Client: The target is the DUF3040 domain-containing protein from Streptomyces albireticuli: MPSETPDEAIRRLEAERHMYSETFKNTDAGDPVTRAQLQQEMNSRTNEIQEIRADMAAGGDCLQRIVFLALAAGAGATAWWAPWPSWARLLLAVAAVGLLWIGAS

The starting antibody Fv, numbered sequentially along each chain, is: VH: EVKLEESGGGLVQPGGSLKLSCAASGFTIDDYHMSWVRQTPDKRLELVAATFSDGDYTYYPDSVKGRFTISRDRAKNTLYLQMSSLKSEDTAMYYCTRANIKIPGFLEYWGQGTLVTVSA VL: DIVMTQSQKFMSTSVGDRVTVTCKASQNVGNFLAWYQQKPGQSPKGLIYSASTRDSGVPDRFIGSGSGTDFTLTISNVQSGDLAEYFCQQFRGLPFTFGAGTKLELK

Consultant: Every structure and binding effect here is a computer prediction, not a measurement.

Client: What does VH Asp54→Tyr / VL Arg92→Ser do in the first round?

Consultant: The pair is predicted to be neutral, so the start remains the baseline. In CDR-H2, Tyr54 rests against target His18 instead of hydrogen bonding to it, and removes a negative charge near Glu22. In CDR-L3, Ser92 keeps the backbone hydrogen bonds to target Tyr20 and Arg45, but sheds both a salt bridge with Glu41 and a like charge beside Arg45. Gains and losses may cancel, though the pose also shifts.

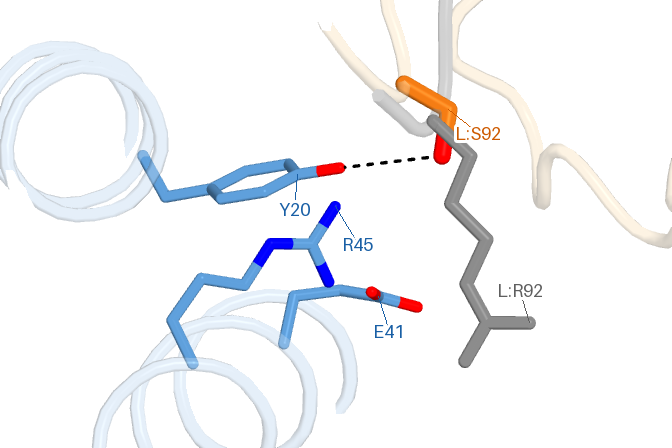
VL Arg92→Ser beside target Tyr20, Glu41 and Arg45, with the old side chain gray, the new one orange and target residues blue. Throughout, dashed lines are the polar contacts of just the one model drawn; the text counts only contacts that most of the models share.

Client: And VL Asn31→Gly, in CDR-L1?

Consultant: It makes no appreciable difference in silico and is not kept. Asn31 hydrogen bonds to target Gln37, while glycine has no lasting contact, suggesting that this bond contributes little.

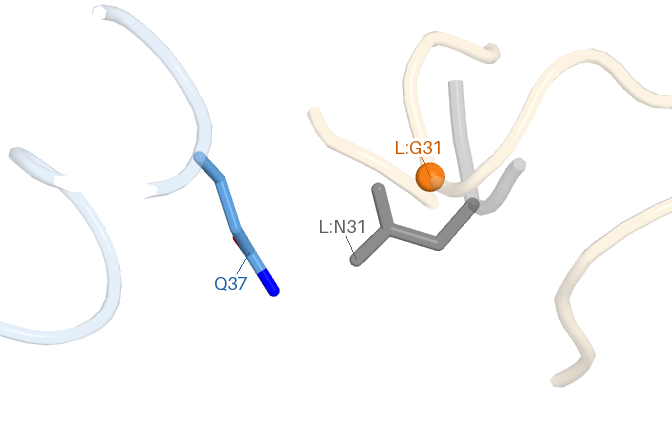
VL Asn31→Gly near target Gln37.

Client: How about VL Phe32→Trp / Leu94→Phe?

Consultant: This design outperforms the baseline in silico and replaces it. Phe32 lies against target Gln37 and Glu41; the larger Trp32 meets Tyr20, Leu38 and Glu41, and its ring NH can donate the new hydrogen bond to Glu41. Phe94 retains leucine's contacts with target Ala15 and Glu16, backbone hydrogen bond included, and also reaches Arg12. Both cover more helical surface, but this round cannot divide the credit.

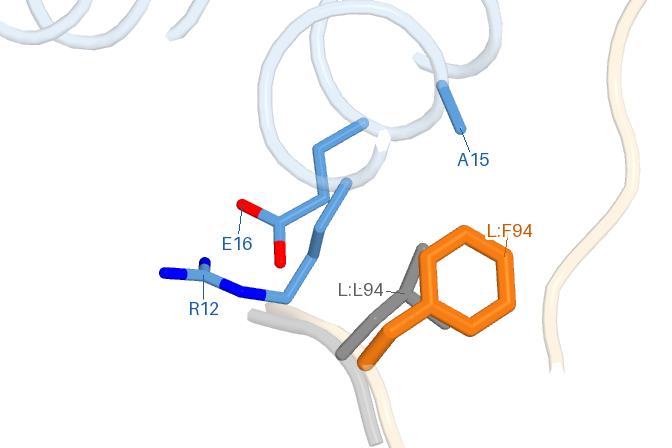
VL Leu94→Phe with target Arg12, Ala15 and Glu16.

Client: What happens with VL Phe94→Ser?

Consultant: It is predicted to be strongly deleterious, so Phe94 stays. The ring spans target Arg12, Ala15 and Glu16, whereas with serine the complex cannot be placed reliably. There are no trustworthy new contacts to compare, but a large hydrophobic side chain seems important here.

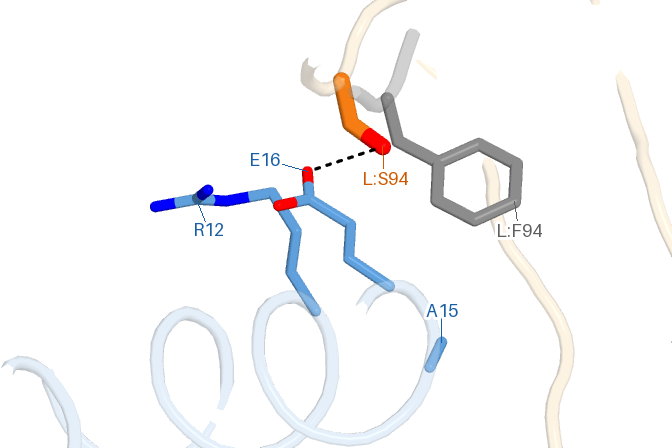
VL Phe94→Ser with target Arg12, Ala15 and Glu16.

Client: What about VH Ser53→Asn, in CDR-H2?

Consultant: The prediction is neutral, and the baseline stands. Serine hydrogen bonds to target Glu22, while asparagine only grazes His18 and Glu22. That bond appears dispensable.

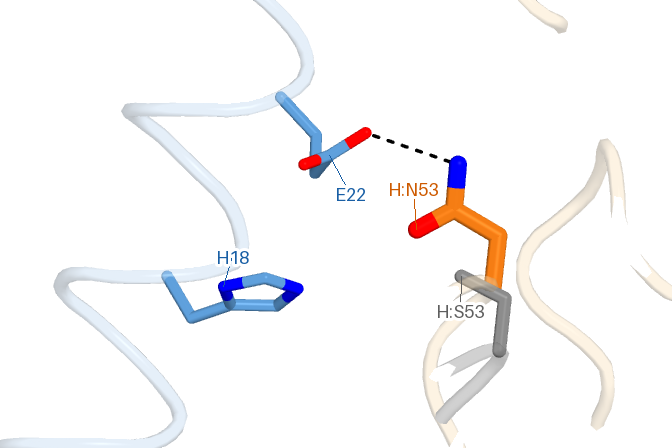
VH Ser53→Asn near target His18 and Glu22.

Client: And VL Asn31→Lys?

Consultant: Lysine is predicted to be beneficial and is carried forward. In this baseline, Asn31 no longer holds a consistent contact. Lys31 hydrogen bonds to target Thr34 and Gln37 and lies along Gln37. Its long, flexible chain probably reaches partners that asparagine holds poorly and glycine misses altogether.

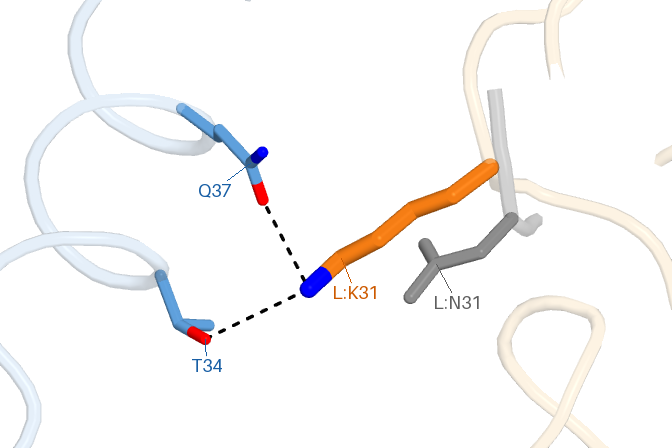
VL Asn31→Lys with target Thr34 and Gln37.

Client: How does VL Arg92→Lys fare?

Consultant: It comes out level in silico, so arginine stays. Lysine loses some nonpolar contact with target Glu41 but preserves the salt bridge, the backbone bonds to Tyr20 and Arg45, and the like charge near Arg45. Either positive side chain seems to serve.

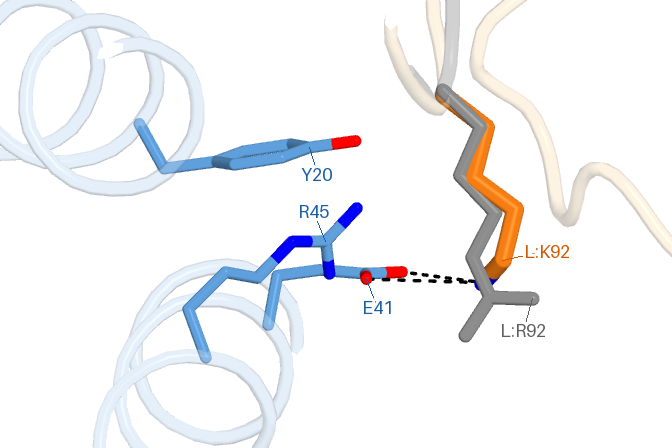
VL Arg92→Lys with target Tyr20, Glu41 and Arg45.

Client: What comes of VH Asp56→Asn / Gly105→Asp?

Consultant: The pair underperforms in silico and is dropped. In CDR-H2, position 56 loses its backbone hydrogen bond to target Arg11. In CDR-H3, Gly105 only brushes target Met19, while aspartate presses against it. Nearby, VH Lys102 loses a backbone bond to target Thr23 and VH Ile101 gains one to Asn26. A charge against greasy methionine may be costly, but either edit could be responsible.

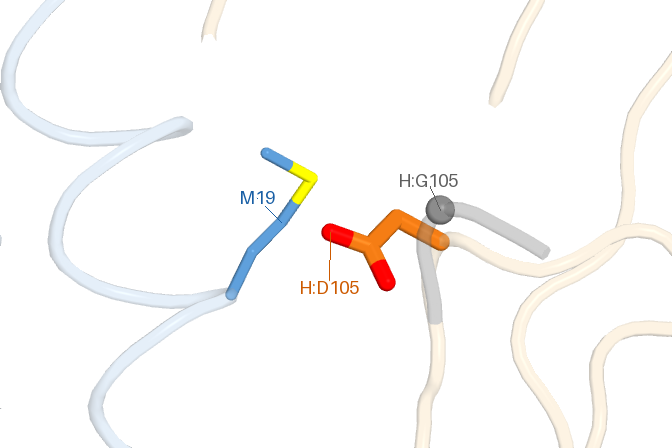
VH Gly105→Asp beside target Met19.

Client: Suppose VL position 32 goes back, with Trp32→Phe?

Consultant: The reversal is predicted to be deleterious, so tryptophan remains. Phenylalanine still touches target Tyr20, Leu38 and Glu41, but loses the Gln37 contact and cannot hydrogen bond to Glu41. VL Lys31 also loses its bond to target Thr34. This single edit shows that Trp32 matters in its own right, probably through both its size and its NH.

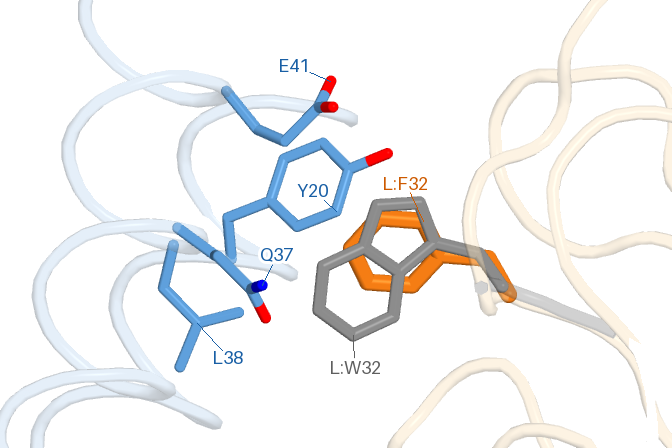
VL Trp32→Phe with target Tyr20, Gln37, Leu38 and Glu41.

Client: And VL Trp32→Arg?

Consultant: Arginine underperforms the baseline in silico and is set aside. It forms a salt bridge with target Glu41, but gives up the ring's contacts with Tyr20, Gln37 and Leu38 and brings positive charge near Arg45. The pose moves, rearranging VH bonds around target Thr23 and Asn26. Charge pairing apparently cannot replace the broad aromatic surface.

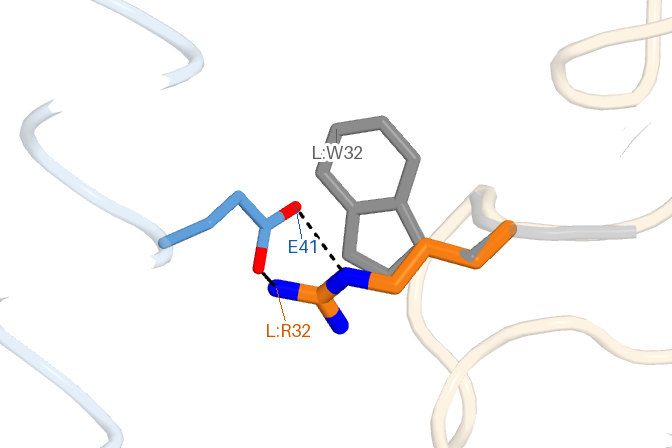
VL Trp32→Arg with target Glu41, the old binder laid onto the new pose.

Client: What does VH Tyr57→Phe do, in CDR-H2?

Consultant: It is predicted to be beneficial and joins the baseline. Tyrosine sits against target Glu14, Ala15 and His18, whereas phenylalanine sits against Arg11, Arg12 and Ala15. Contacts also appear between target Met19 and both VH Phe52 and VL Phe94, and between target Glu22 and VH Pro104. Removing the hydroxyl may let the ring settle along the arginines and its neighbors fit more closely.

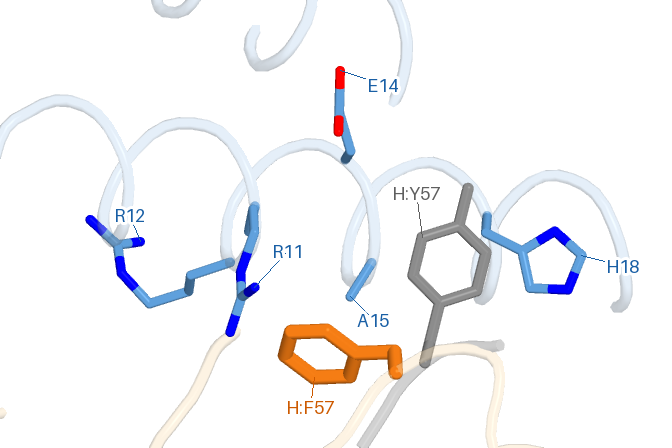
VH Tyr57→Phe with target Arg11, Arg12, Glu14, Ala15 and His18.

Client: How about VH Pro104→Val / VL Arg92→His?

Consultant: Together they underperform in silico, and neither is kept. Val104 retains proline's contacts with target Met19 and Glu22 and adds a backbone bond to Thr23. His92 keeps its backbone bonds but trades the salt bridge with target Glu41 for a hydrogen bond. VH Phe57 moves off target Arg11 and Arg12, and VH His33 loses its bond to Glu22. Lost proline rigidity or weaker charge pairing could contribute, though Ser92 was tolerated in the first pair.

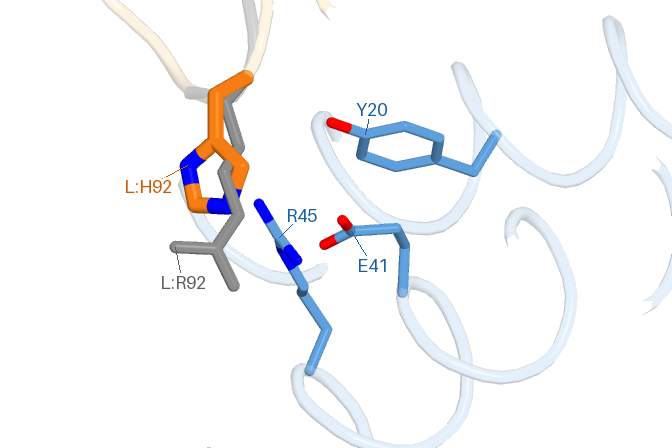
VL Arg92→His with target Tyr20, Glu41 and Arg45.

Client: And VH Phe52→Gly / Ile103→Leu?

Consultant: The predicted effect is strongly deleterious, leaving the baseline unchanged. In CDR-H2, Phe52 covers target Ala15, His18 and Met19, all of which glycine abandons. In CDR-H3, Leu103 touches target Thr23 just as isoleucine does. VH Phe57 also leaves target Arg11 and Arg12. The missing ring is the likelier cause, although it is not tested alone.

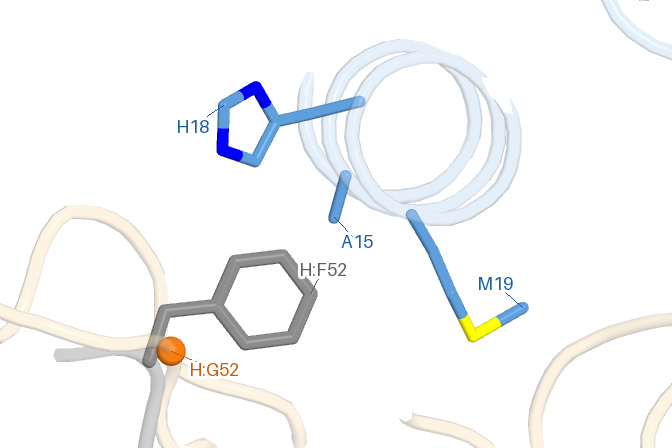
VH Phe52→Gly with target Ala15, His18 and Met19.

Client: What about VH Ile101→Val / VL Gly93→Asp?

Consultant: This pair underperforms in silico and is discarded. VH position 101 only skims target Asn26 with either side chain. Gly93 has slight contact with target Glu16 and Arg45; aspartate forms a salt bridge with Arg45 but sits close to the negative Glu16. Repulsion or the loss of glycine's flexibility may outweigh the bridge, though valine could share the blame.

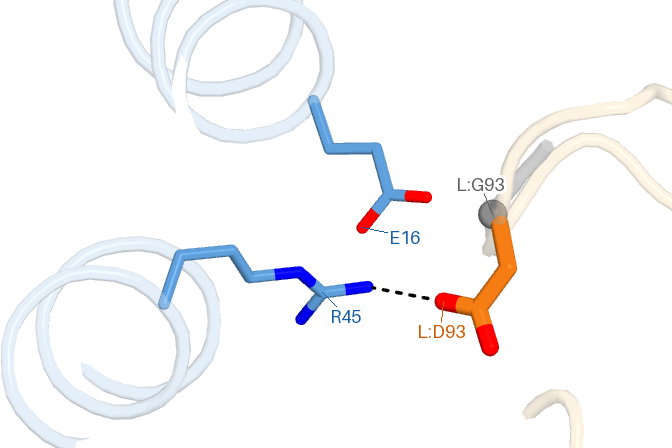
VL Gly93→Asp with target Glu16 and Arg45.

Client: And VH Tyr59→Thr / VL Lys31→Arg?

Consultant: The combination is predicted to be deleterious and is not adopted. In CDR-H2, the short Thr59 loses tyrosine's contact with target Arg12. Arg31 still hydrogen bonds to target Thr34 but no longer nestles against it. VH Phe52 and VL Phe94 also lose touch with target Met19. The fit seems looser, but the edits cannot be judged separately.

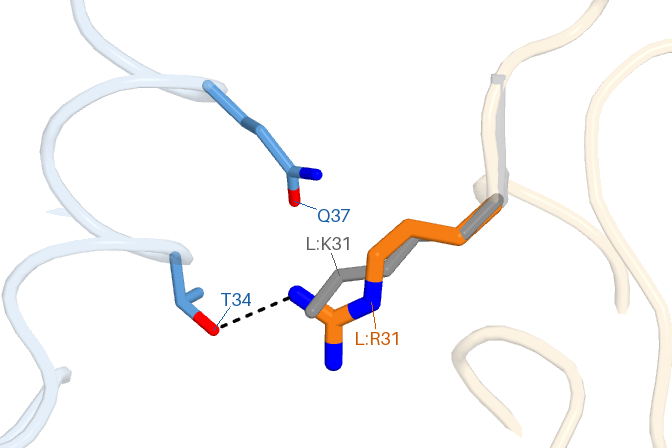
VL Lys31→Arg with target Thr34 and Gln37.

Client: Which design is best overall?

Consultant: The baseline carrying VH Tyr57→Phe and VL Asn31→Lys / Phe32→Trp / Leu94→Phe. It far outperforms the start in silico, with moderate confidence in the modelled interface.

Its sequence is: VH: EVKLEESGGGLVQPGGSLKLSCAASGFTIDDYHMSWVRQTPDKRLELVAATFSDGDFTYYPDSVKGRFTISRDRAKNTLYLQMSSLKSEDTAMYYCTRANIKIPGFLEYWGQGTLVTVSA VL: DIVMTQSQKFMSTSVGDRVTVTCKASQNVGKWLAWYQQKPGQSPKGLIYSASTRDSGVPDRFIGSGSGTDFTLTISNVQSGDLAEYFCQQFRGFPFTFGAGTKLELK

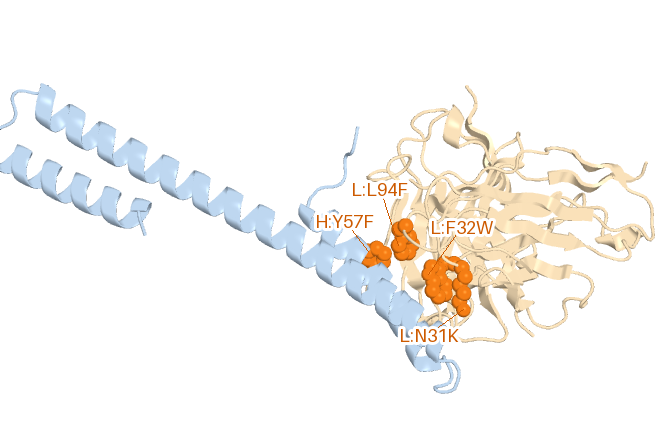
The final complex, with the target pale blue, the binder pale orange and side chains that differ from the start as orange spheres.

Client: What does this target want from a binder?

Consultant: The predictions favor aromatic rings laid across its helices. VH Phe52, VH Phe57 and VL Phe94 cover the target stretch from Arg11 to Met19, supported by VH Tyr59 at Arg12 and by VH Pro104 and VL Phe96 at Met19. VL position 32 does best with tryptophan, which spans target Tyr20, Gln37 and Leu38 while hydrogen bonding to Glu41. VL position 31 favors lysine reaching target Thr34. At VL position 92, arginine or lysine pairs with target Glu41, while the backbone bonds to Tyr20 and Arg45 persist with every side chain tried.

The predictions argue against shrinking VL Phe94, replacing VL Trp32 even for a salt bridge, or restoring the hydroxyl at VH position 57. On the weaker evidence of paired edits, they also disfavor stripping the rings from VH positions 52 and 59, or placing aspartate beside target Met19 or Glu16.